# A Minibinder for Indole-3-Glycerol Phosphate Synthase

The surface covered by this 67-residue minibinder comprised a helix near the target's amino terminus, a short strand and neighboring loops. The target was indole-3-glycerol phosphate synthase from *Pyrobaculum neutrophilum*, an enzyme of tryptophan biosynthesis.

Target sequence: MDFLVAVKKTVELRLSTEPSPPQRTAPLVDFTKAVGDFGIIAEYKRASPRGVVRLDLPPWAYFAELHSYASAFSVLTEPFWFLGDYRFIPIAKAFKPVLMKDFVIDRRQIEAAYGYGADAVLIIYRLVEREKAMELAEYAQRLGLTPLVEVDNAQDAREVATWGGRVVIGINARDLRTLETNLTRAFDIAKSLRGDVDYIIESGISRPEEVEKACLLYARGVLVGTSLMKNPALAKELKAAAERCLARR

Starting binder: LLLLVKKDLDNDDDDSDDKKDAKKYTRKMLEEILKLVRSGGNSLENIANIIFMSAQLLIFIYVQFYY

Computed backbone of the complex, before any changes:
Amino acid sequence: MDFLVAVKKTVELRLSTEPSPPQRTAPLVDFTKAVGDFGIIAEYKRASPRGVVRLDLPPWAYFAELHSYASAFSVLTEPFWFLGDYRFIPIAKAFKPVLMKDFVIDRRQIEAAYGYGADAVLIIYRLVEREKAMELAEYAQRLGLTPLVEVDNAQDAREVATWGGRVVIGINARDLRTLETNLTRAFDIAKSLRGDVDYIIESGISRPEEVEKACLLYARGVLVGTSLMKNPALAKELKAAAERCLARR
Amino acid sequence: LLLLVKKDLDNDDDDSDDKKDAKKYTRKMLEEILKLVRSGGNSLENIANIIFMSAQLLIFIYVQFYY
């Protein structure tokens, strides 16, 4: 149950004391164009509610090593559960376009994404429900950011696809209530959506074969976190898998 | 402290359904920490994981029961 309840409370606490973000100095980039026909989004994630992933790899080393293989970076900015930090955004942005991964419930968090230099911002559909998710996505678009709207079923994906404007749909293999990952279910959702919406598969990817599978289903990309944090050298194999698929499409 | 938290969690006779659910999840978190303590080695990675998961547990308890 209730990681989502706990994270909403910790976000509310954070917002009550969070300072105004800096003025943006980095160029705004169309995140969807940066990802291209099929891209790898490499995620910097030090920890999760399931425990520490890796603490001995600083953000600049991760981004410098992976920028040749990743089309974009995903940066966790949630500090309590993920050990994230907004200031990782400008470090990643020095190399590639950036998705801010946080638990967004308030426009101030979208303003932080803009101010620190992100090009896309995560909006979790289940976290805030339809009306609020639409409002936050529209606000992100007004600032020139690409909302990445995360869903866990095909019906919600099709609903989000009707919103208009620049939106990317994220299919999350991880259940945010139980924290369990089911990549097979994510691929089944992707199969049901093929041809209808632009989507990215957000978690559970750890092998070149899974990258190829997502690409053959015409996903716009995959987001890879834990596997790349634990073994950055994997990025070359994942990039090669993406290239093999794109040569066939 | 972890044993005292576990003892309090097991006493839920008067709790609402939402509070019982939060205690259940807290108990799962505590049991994962105890597994690491009992079976983990002395590596810096394992010690860091125990510390981090304990901090998560304390944050979860604070926001669910006291905030």
């Amino acid at each position: 149950m209730d990681f989502l309840v706990a994270v909403k409370k910790t976000v509310e606490l954070r917002l009550s004391t969070e300072p105004s973000p800096p003025q943006r100095t980095a160029p705004l980039v169309d995140f969807t164009k940066a990802v291209g026909d099929f891209g790898i989004i490499a995620e910097y994630k030090r920890a999760s509610p399931r425990g520490v992933v890796r603490l001995d790899l600083p953000p600049w080393a991760y981004f410098a090593e992976l920028h040749s293989y990743a089309s974009a970076f995903s940066v966790l900015t949630e500090p309590f559960w993920f050990l994230g930090d907004y200031r990782f955004i400008p470090i990643a942005k020095a190399f590639k376009p950036v998705l801010m991964k946080d638990f967004v419930i308030d426009r101030r968090q979208i303003e932080a994404a803009y101010g620190y230099g992100a090009d896309a911002v995560l909006i979790i559909y289940r976290l805030v429900e339809r009306e609020k998710a639409m409002e936050l996505a529209e606000y992100a678009q007004r600032l020139g950011l690409t909302p990445l709207v995360e869903v866990d079923n095909a019906q919600d994906a099709r609903e989000v696809a009707t919103w208009g404007g620049r939106v990317v749909i994220g299919i999350n293999a991880r259940d945010l209530r139980t924290l369990e990952t089911n990549l097979t279910r994510a691929f089944d959702i992707a199969k049901s959506l093929r041809g209808d919406v632009d989507y990215i598969i957000e978690s559970g990817i750890s092998r070149p074969e899974e990258v190829e599978k997502a690409c053959l289903l015409y996903a716009r990309g995959v987001l890879v976190g834990t596997s790349l944090m634990k073994n950055p050298a994997l990025a070359k194999e994942l990039k090669a898998a993406a290239e093999r698929c794109l040569a066939r499409r | 402290l972890l044993l005292l938290v576990k003892k309090d969690l097991d006493n839920d006779d008067d709790d609402s359904d939402d509070k019982k659910d939060a205690k259940k999840y807290t108990r799962k978190m505590l049991e994962e920490i105890l597994k690491l303590v009992r079976s983990g080695g002395n590596s810096l990675e394992n010690i860091a994981n125990i510390i981090f998961m304990s901090a998560q547990l304390l944050i979860f308890i604070y926001v669910q029961f006291y905030y």

All structures and binding changes were computed predictions, not measurements. Each step introduced mutations into the baseline, the best design up to that point.

## The binder's second and third helices

The first step, T26I+L58F, altered both helices of a starting design that could not be placed reliably, so the original contacts were unknown. The variant was predicted to bind less avidly than the baseline. Its placement also remained uncertain, leaving the loss unexplained.

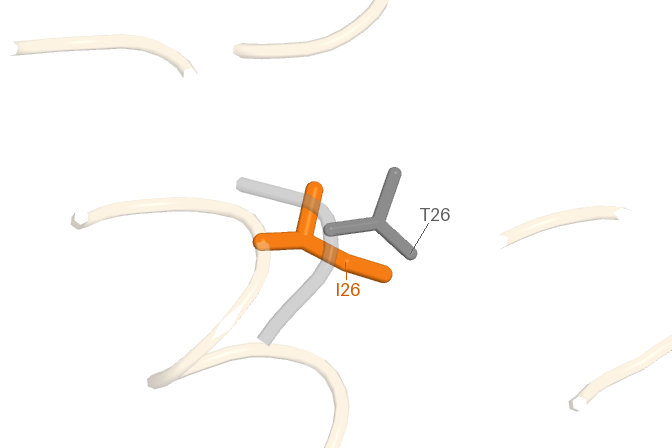
T26I, with the old side chain gray and the new one orange; target residues, blue in other close-ups, were too distant to draw. The close-ups each come from a single predicted structure, whose polar contacts are dashed; the discussion ignores those that don't recur across predictions.

M53Y+Y67E changed a third-helix methionine and the binder's terminal tyrosine, neither with known partners. The modelled interaction was weaker than the baseline's. No dependable structure emerged to show why.

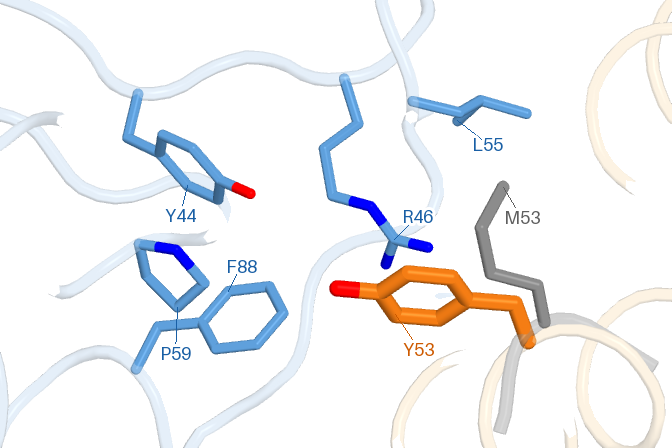
M53Y near target Tyr44, Arg46 and Leu55, with the old binder overlaid on the new pose.

F52Y+M53L+I59R replaced three hydrophobic residues of the still unplaced third helix. The combination appeared detrimental to predicted binding. Again, there were no trustworthy contacts to interpret.

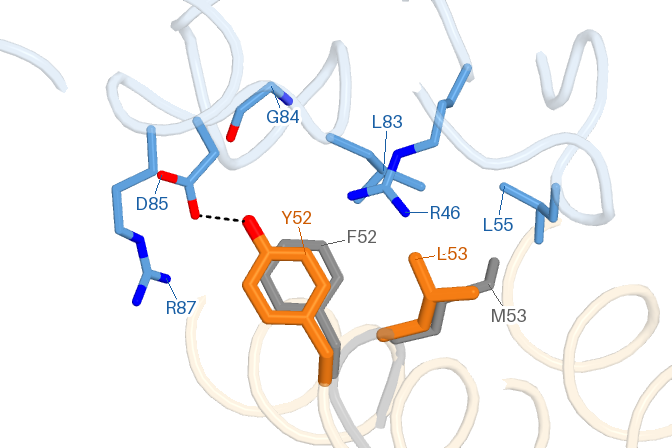
F52Y+M53L near target Arg46, Leu55 and Leu83, with the old binder overlaid on the new pose.

D21S removed a negative charge, its surroundings unknown, from the second helix. The target was predicted to find this binder a tighter partner, and it became the baseline. The complex now had a defined arrangement, with binder Ser21 hydrogen-bonded to target Asp2. Serine probably replaced repulsion between two carboxylates with a favorable polar contact.

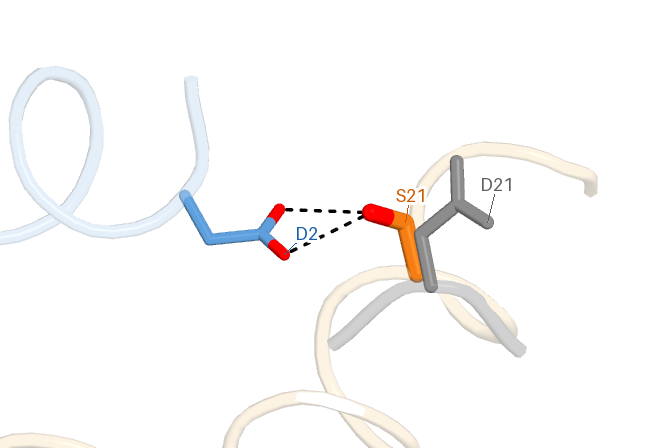
D21S beside target Asp2.

## The target's amino-terminal helix and Trp81

Y67D replaced the binder tyrosine that lay against target Lys9. With it in place, computed binding was far weaker than the baseline's. The binder lost its defined position, suggesting that an opposite charge could not substitute for a ring resting along the lysine.

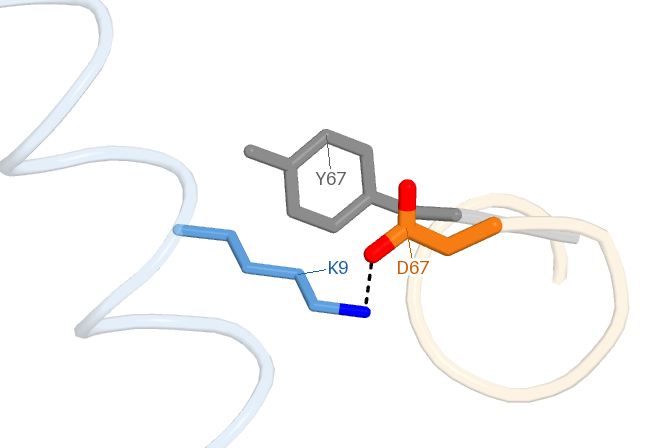
Y67D and target Lys9, with the old binder overlaid on the new pose.

Q56L+F60I altered two binder residues touching target Trp81. Gln56 also hydrogen-bonded to the target backbone at Ser48 and Trp81, while Phe60 contacted target Asp2 and Ala6. In the prediction, this binder greatly underperformed the baseline. It could not be placed reliably; lost hydrogen bonds, lost aromatic packing or both might have been responsible.

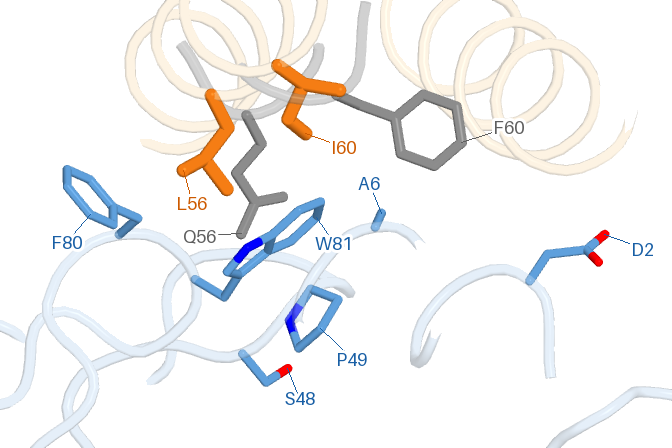
Q56L+F60I among target Asp2, Ala6, Ser48 and Trp81.

V63W enlarged a binder valine nestled against target Ala6, Lys9 and Thr10, its backbone hydrogen-bonded to that lysine. The variant was expected to bind far less avidly than the baseline. No clear arrangement survived, plausibly because the indole was too bulky for the site.

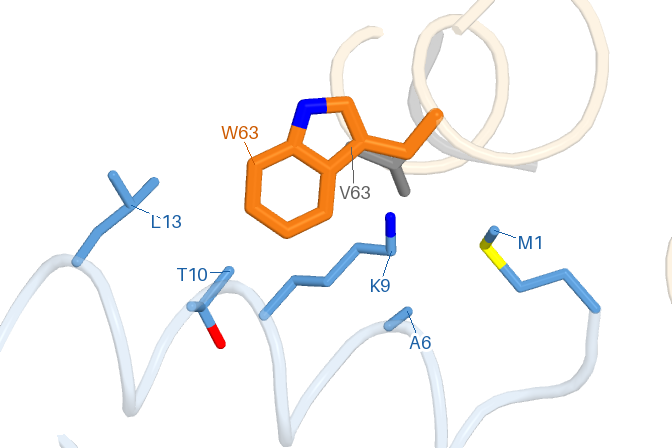
V63W near target Ala6, Lys9 and Thr10, with the old binder overlaid on the new pose.

Y67K exchanged the binder's ring beside target Lys9 for a positive side chain. The predicted interaction was weaker than the baseline's, and placement became uncertain. Since both charges had fared poorly here, loss of the ring was the simplest shared explanation.

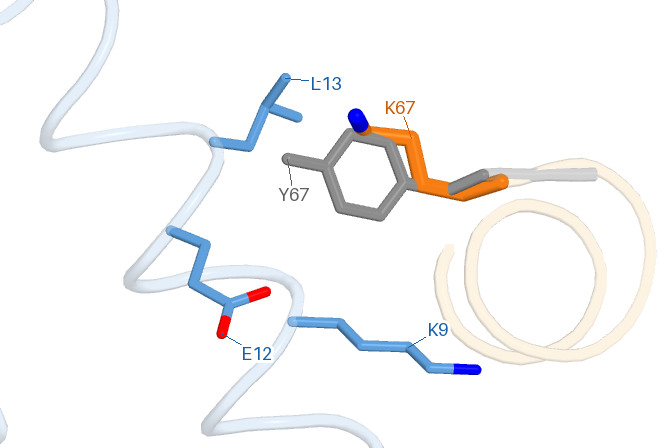
Y67K with target Lys9, Glu12 and Leu13.

## The target's strand and adjoining loops

M53K replaced a binder methionine resting on target Arg50 and Gly51. It appeared detrimental to modelled binding. The lysine kept the Gly51 contact and hydrogen-bonded to the backbone of target Pro49, but binder Ser21 and Tyr25 lost target Asp2, and binder Ile59 lost target Trp81. New contacts with target Met1 apparently did not compensate.

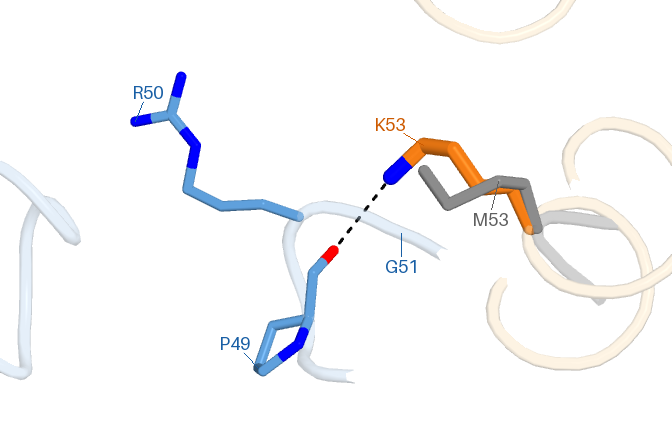
M53K beside target Pro49, Arg50 and Gly51.

F52Y+Q56A added a hydroxyl to binder Phe52, seated among target Ala47, Gly51, Val52 and Leu83, and removed the backbone-binding amide of binder Gln56. The result was predicted to be a much looser partner for the target. Without a reliable structure, neither mutation could be singled out.

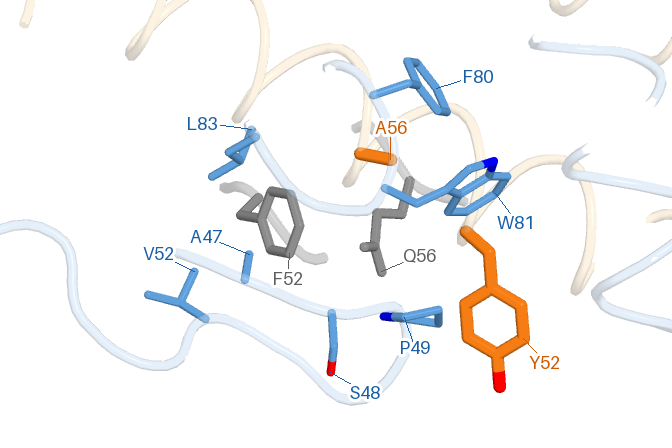
F52Y+Q56A among target Ala47, Ser48, Val52, Trp81 and Leu83.

In D8V+M29K+A48V, binder Asp8 had no consistent partner, Met29 grazed target Trp81, and binder Ala48 grazed target Val52 and Leu55. With these mutations in place, predicted binding was stronger, and all three entered the baseline. Binder Lys29 hydrogen-bonded to the backbone of target Pro49, whereas Val8 stayed unengaged and Val48 only brushed target Leu55. The new bond was a plausible contributor, although no variant isolated it.

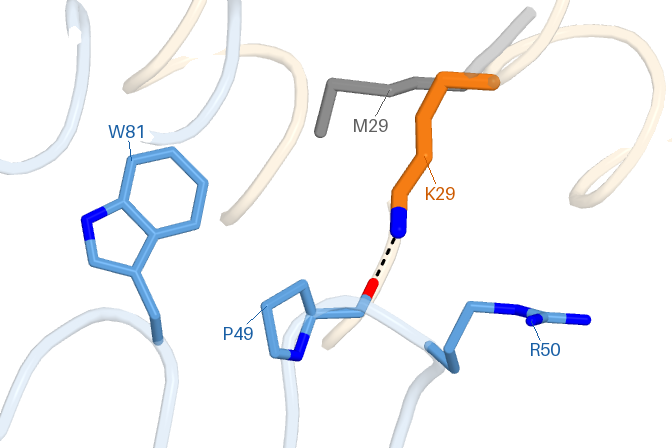
M29K with target Pro49, Arg50 and Trp81.

## Along the binder's third helix

N42T+Q64M changed a binder loop residue without steady contacts and a glutamine that touched target Ala6 and hydrogen-bonded to target Lys9. This binder was predicted to outbind the baseline slightly, and both mutations were carried forward. Binder Thr42 remained unengaged, Met64 lay across target Val5 and Ala6, and binder Met53 lost target Arg50. Added nonpolar packing may have narrowly outweighed the losses.

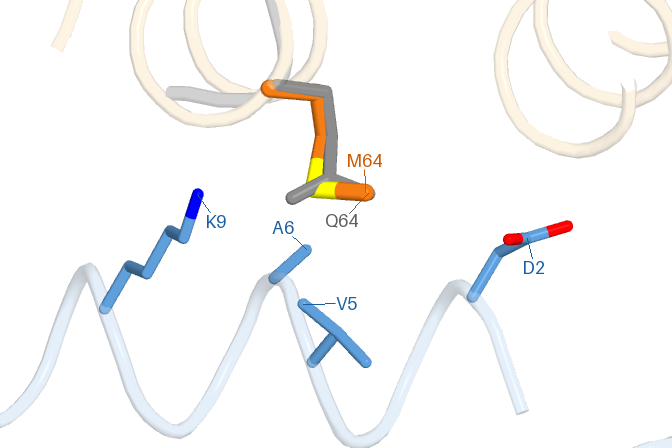
Q64M beside target Val5, Ala6 and Lys9.

A22Q+F52V+M64N altered binder Ala22, which skimmed target Asp2, along with the ring on the target's strand and the newly installed methionine. The variant was predicted to bind far less avidly than the baseline. Binder Gln22 made only glancing contacts, the new valine reached only target Val52, and binder Asn64 hydrogen-bonded to target Lys9. Binder Tyr67 also lost target Lys9 and Leu13, so reduced packing at several sites was the likely cause.

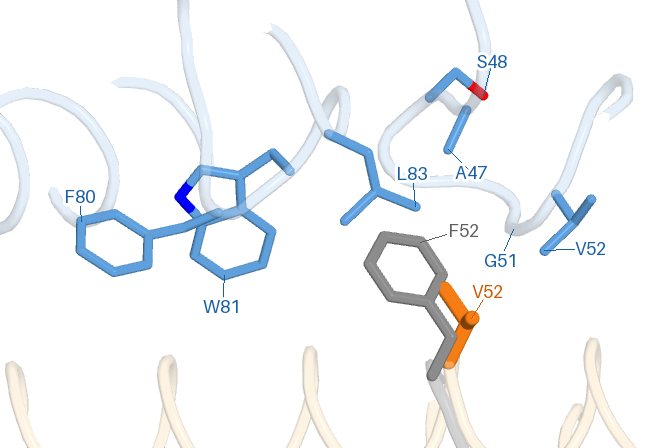
F52V among target Ala47, Gly51, Val52 and Leu83.

Y25H+Q56G replaced the binder tyrosine on target Asp2 and the glutamine bridging the backbones of target Ser48 and Trp81. The computed interaction roughly matched that of the baseline, which was retained. Binder His25 brushed target Met1, and the backbone of binder Gly56 hydrogen-bonded to target Trp81. Binder Phe60 lost that tryptophan, but binder Phe52 gained it and target Ser48, and the backbone of binder Ala22 bonded to target Asp2. These adjustments may have offset the missing amide.

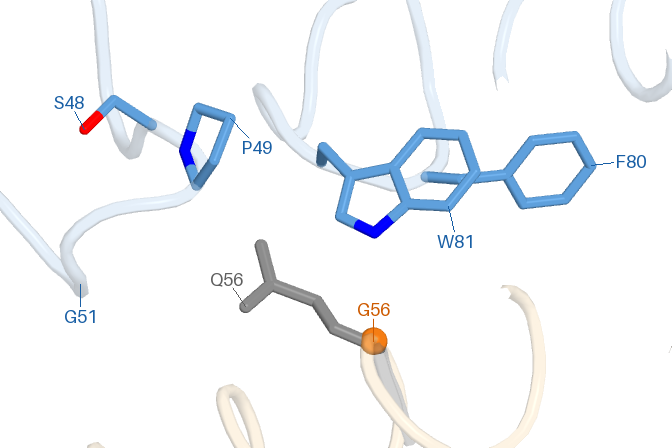
Q56G with target Ser48, Pro49 and Trp81.

M53N+Q56H changed the same glutamine and the binder methionine on target Gly51. The pair appeared highly detrimental to predicted binding. No reliable placement remained; a rigid imidazole may have fitted poorly between the loops, though the asparagine could also have contributed.

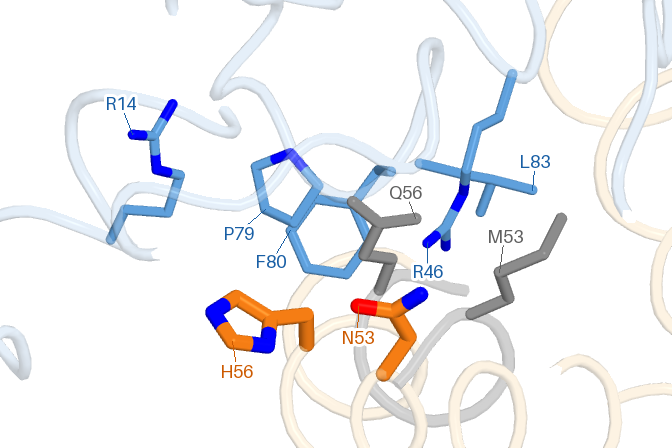
M53N+Q56H near target Arg46, Phe80 and Leu83, with the old binder overlaid on the new pose.

M64D put a charge where the binder's methionine covered target Val5 and Ala6. The target was expected to find this binder a far looser partner. The aspartate kept Ala6 and formed a salt bridge with target Lys9, but that lysine lost binder Tyr67 and lay near binder Lys19. Lost packing and like-charge repulsion probably outweighed the bridge.

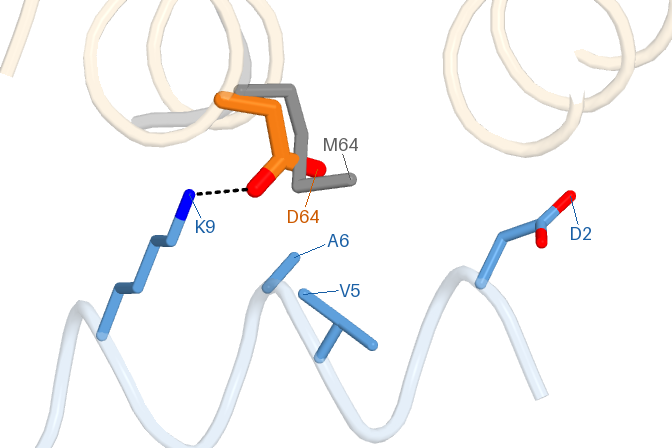
M64D beside target Val5, Ala6 and Lys9.

## The binder's Phe52 and outlying positions

N11D+F52Y combined a change at a noncontacting binder loop position with a hydroxyl on the ring beside the target's strand. With both in place, modelled binding was weaker than the baseline's. Binder Asp11 stayed unengaged, while Tyr52 kept its packing and hydrogen-bonded to the backbones of target Phe80 and Trp81. Binder Glu32 gained a salt bridge to target Arg50, but binder Lys28 approached that arginine and binder Glu45 approached target Asp56. These repulsions, or the cost of burying a hydroxyl, might explain the loss.

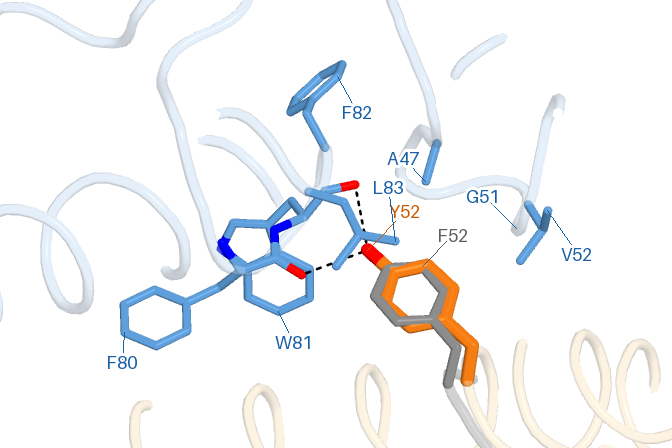
F52Y among target Ala47, Val52, Phe80, Trp81 and Leu83.

K6R+V37I+L58F changed one residue in each binder helix, none in steady contact with the target. This binder approximately matched the baseline in predicted binding and was not adopted. The replacements also lacked lasting contacts, which probably explained their small effect.

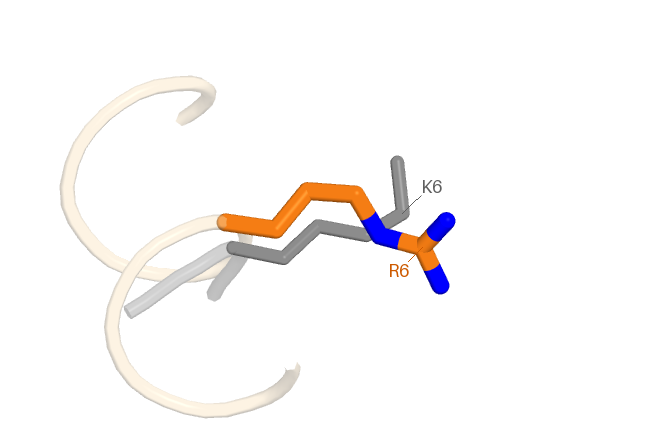
K6R, with no target residue near enough to draw.

## What the target's surface favored

The best design was D8V+D21S+M29K+N42T+A48V+Q64M. Its predicted binding was far better than that of the starting binder, with moderate confidence in the modelled interface.

Final binder: LLLLVKKVLDNDDDDSDDKKSAKKYTRKKLEEILKLVRSGGTSLENIVNIIFMSAQLLIFIYVMFYY

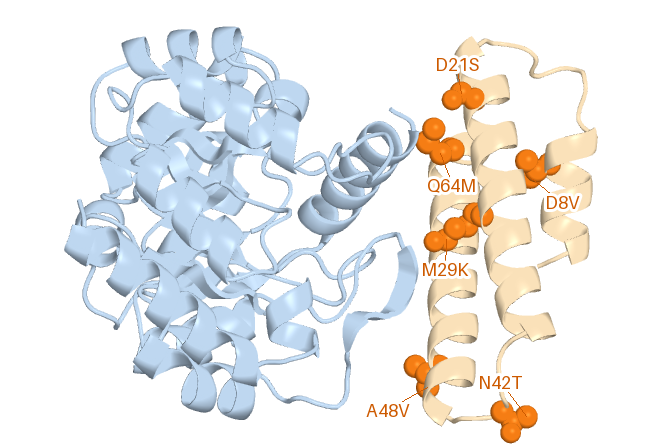
The final complex, with the target pale blue, the binder pale orange and side chains differing from the start as orange spheres.

The predictions favored a largely nonpolar face on the binder's third helix. Binder Phe52 and Met53 covered the target's strand, Ile59 met target Phe80 and Trp81, and binder Phe60 spanned that tryptophan and the amino-terminal helix. Along this target helix, the binder offered Tyr62, a compact Val63, a flexible hydrophobic Met64 and an aromatic Tyr67.

Polar groups were favored at particular sites: a small, uncharged donor at binder position 21 facing target Asp2, and possibly binder Lys29 reaching the backbone of target Pro49. Binder Asn49 and Gln56 also bonded to the target's backbone. Glycine at binder position 56 was tolerated alongside Y25H, whereas combinations containing leucine, alanine or histidine there fared much worse.

The predictions disfavored aspartate at binder positions 21 and 64, lysine at 53, tryptophan at 63 and either charge at 67. Every combination that replaced binder Phe52 also lost ground. An added hydrogen bond or salt bridge was generally a poor exchange for established packing.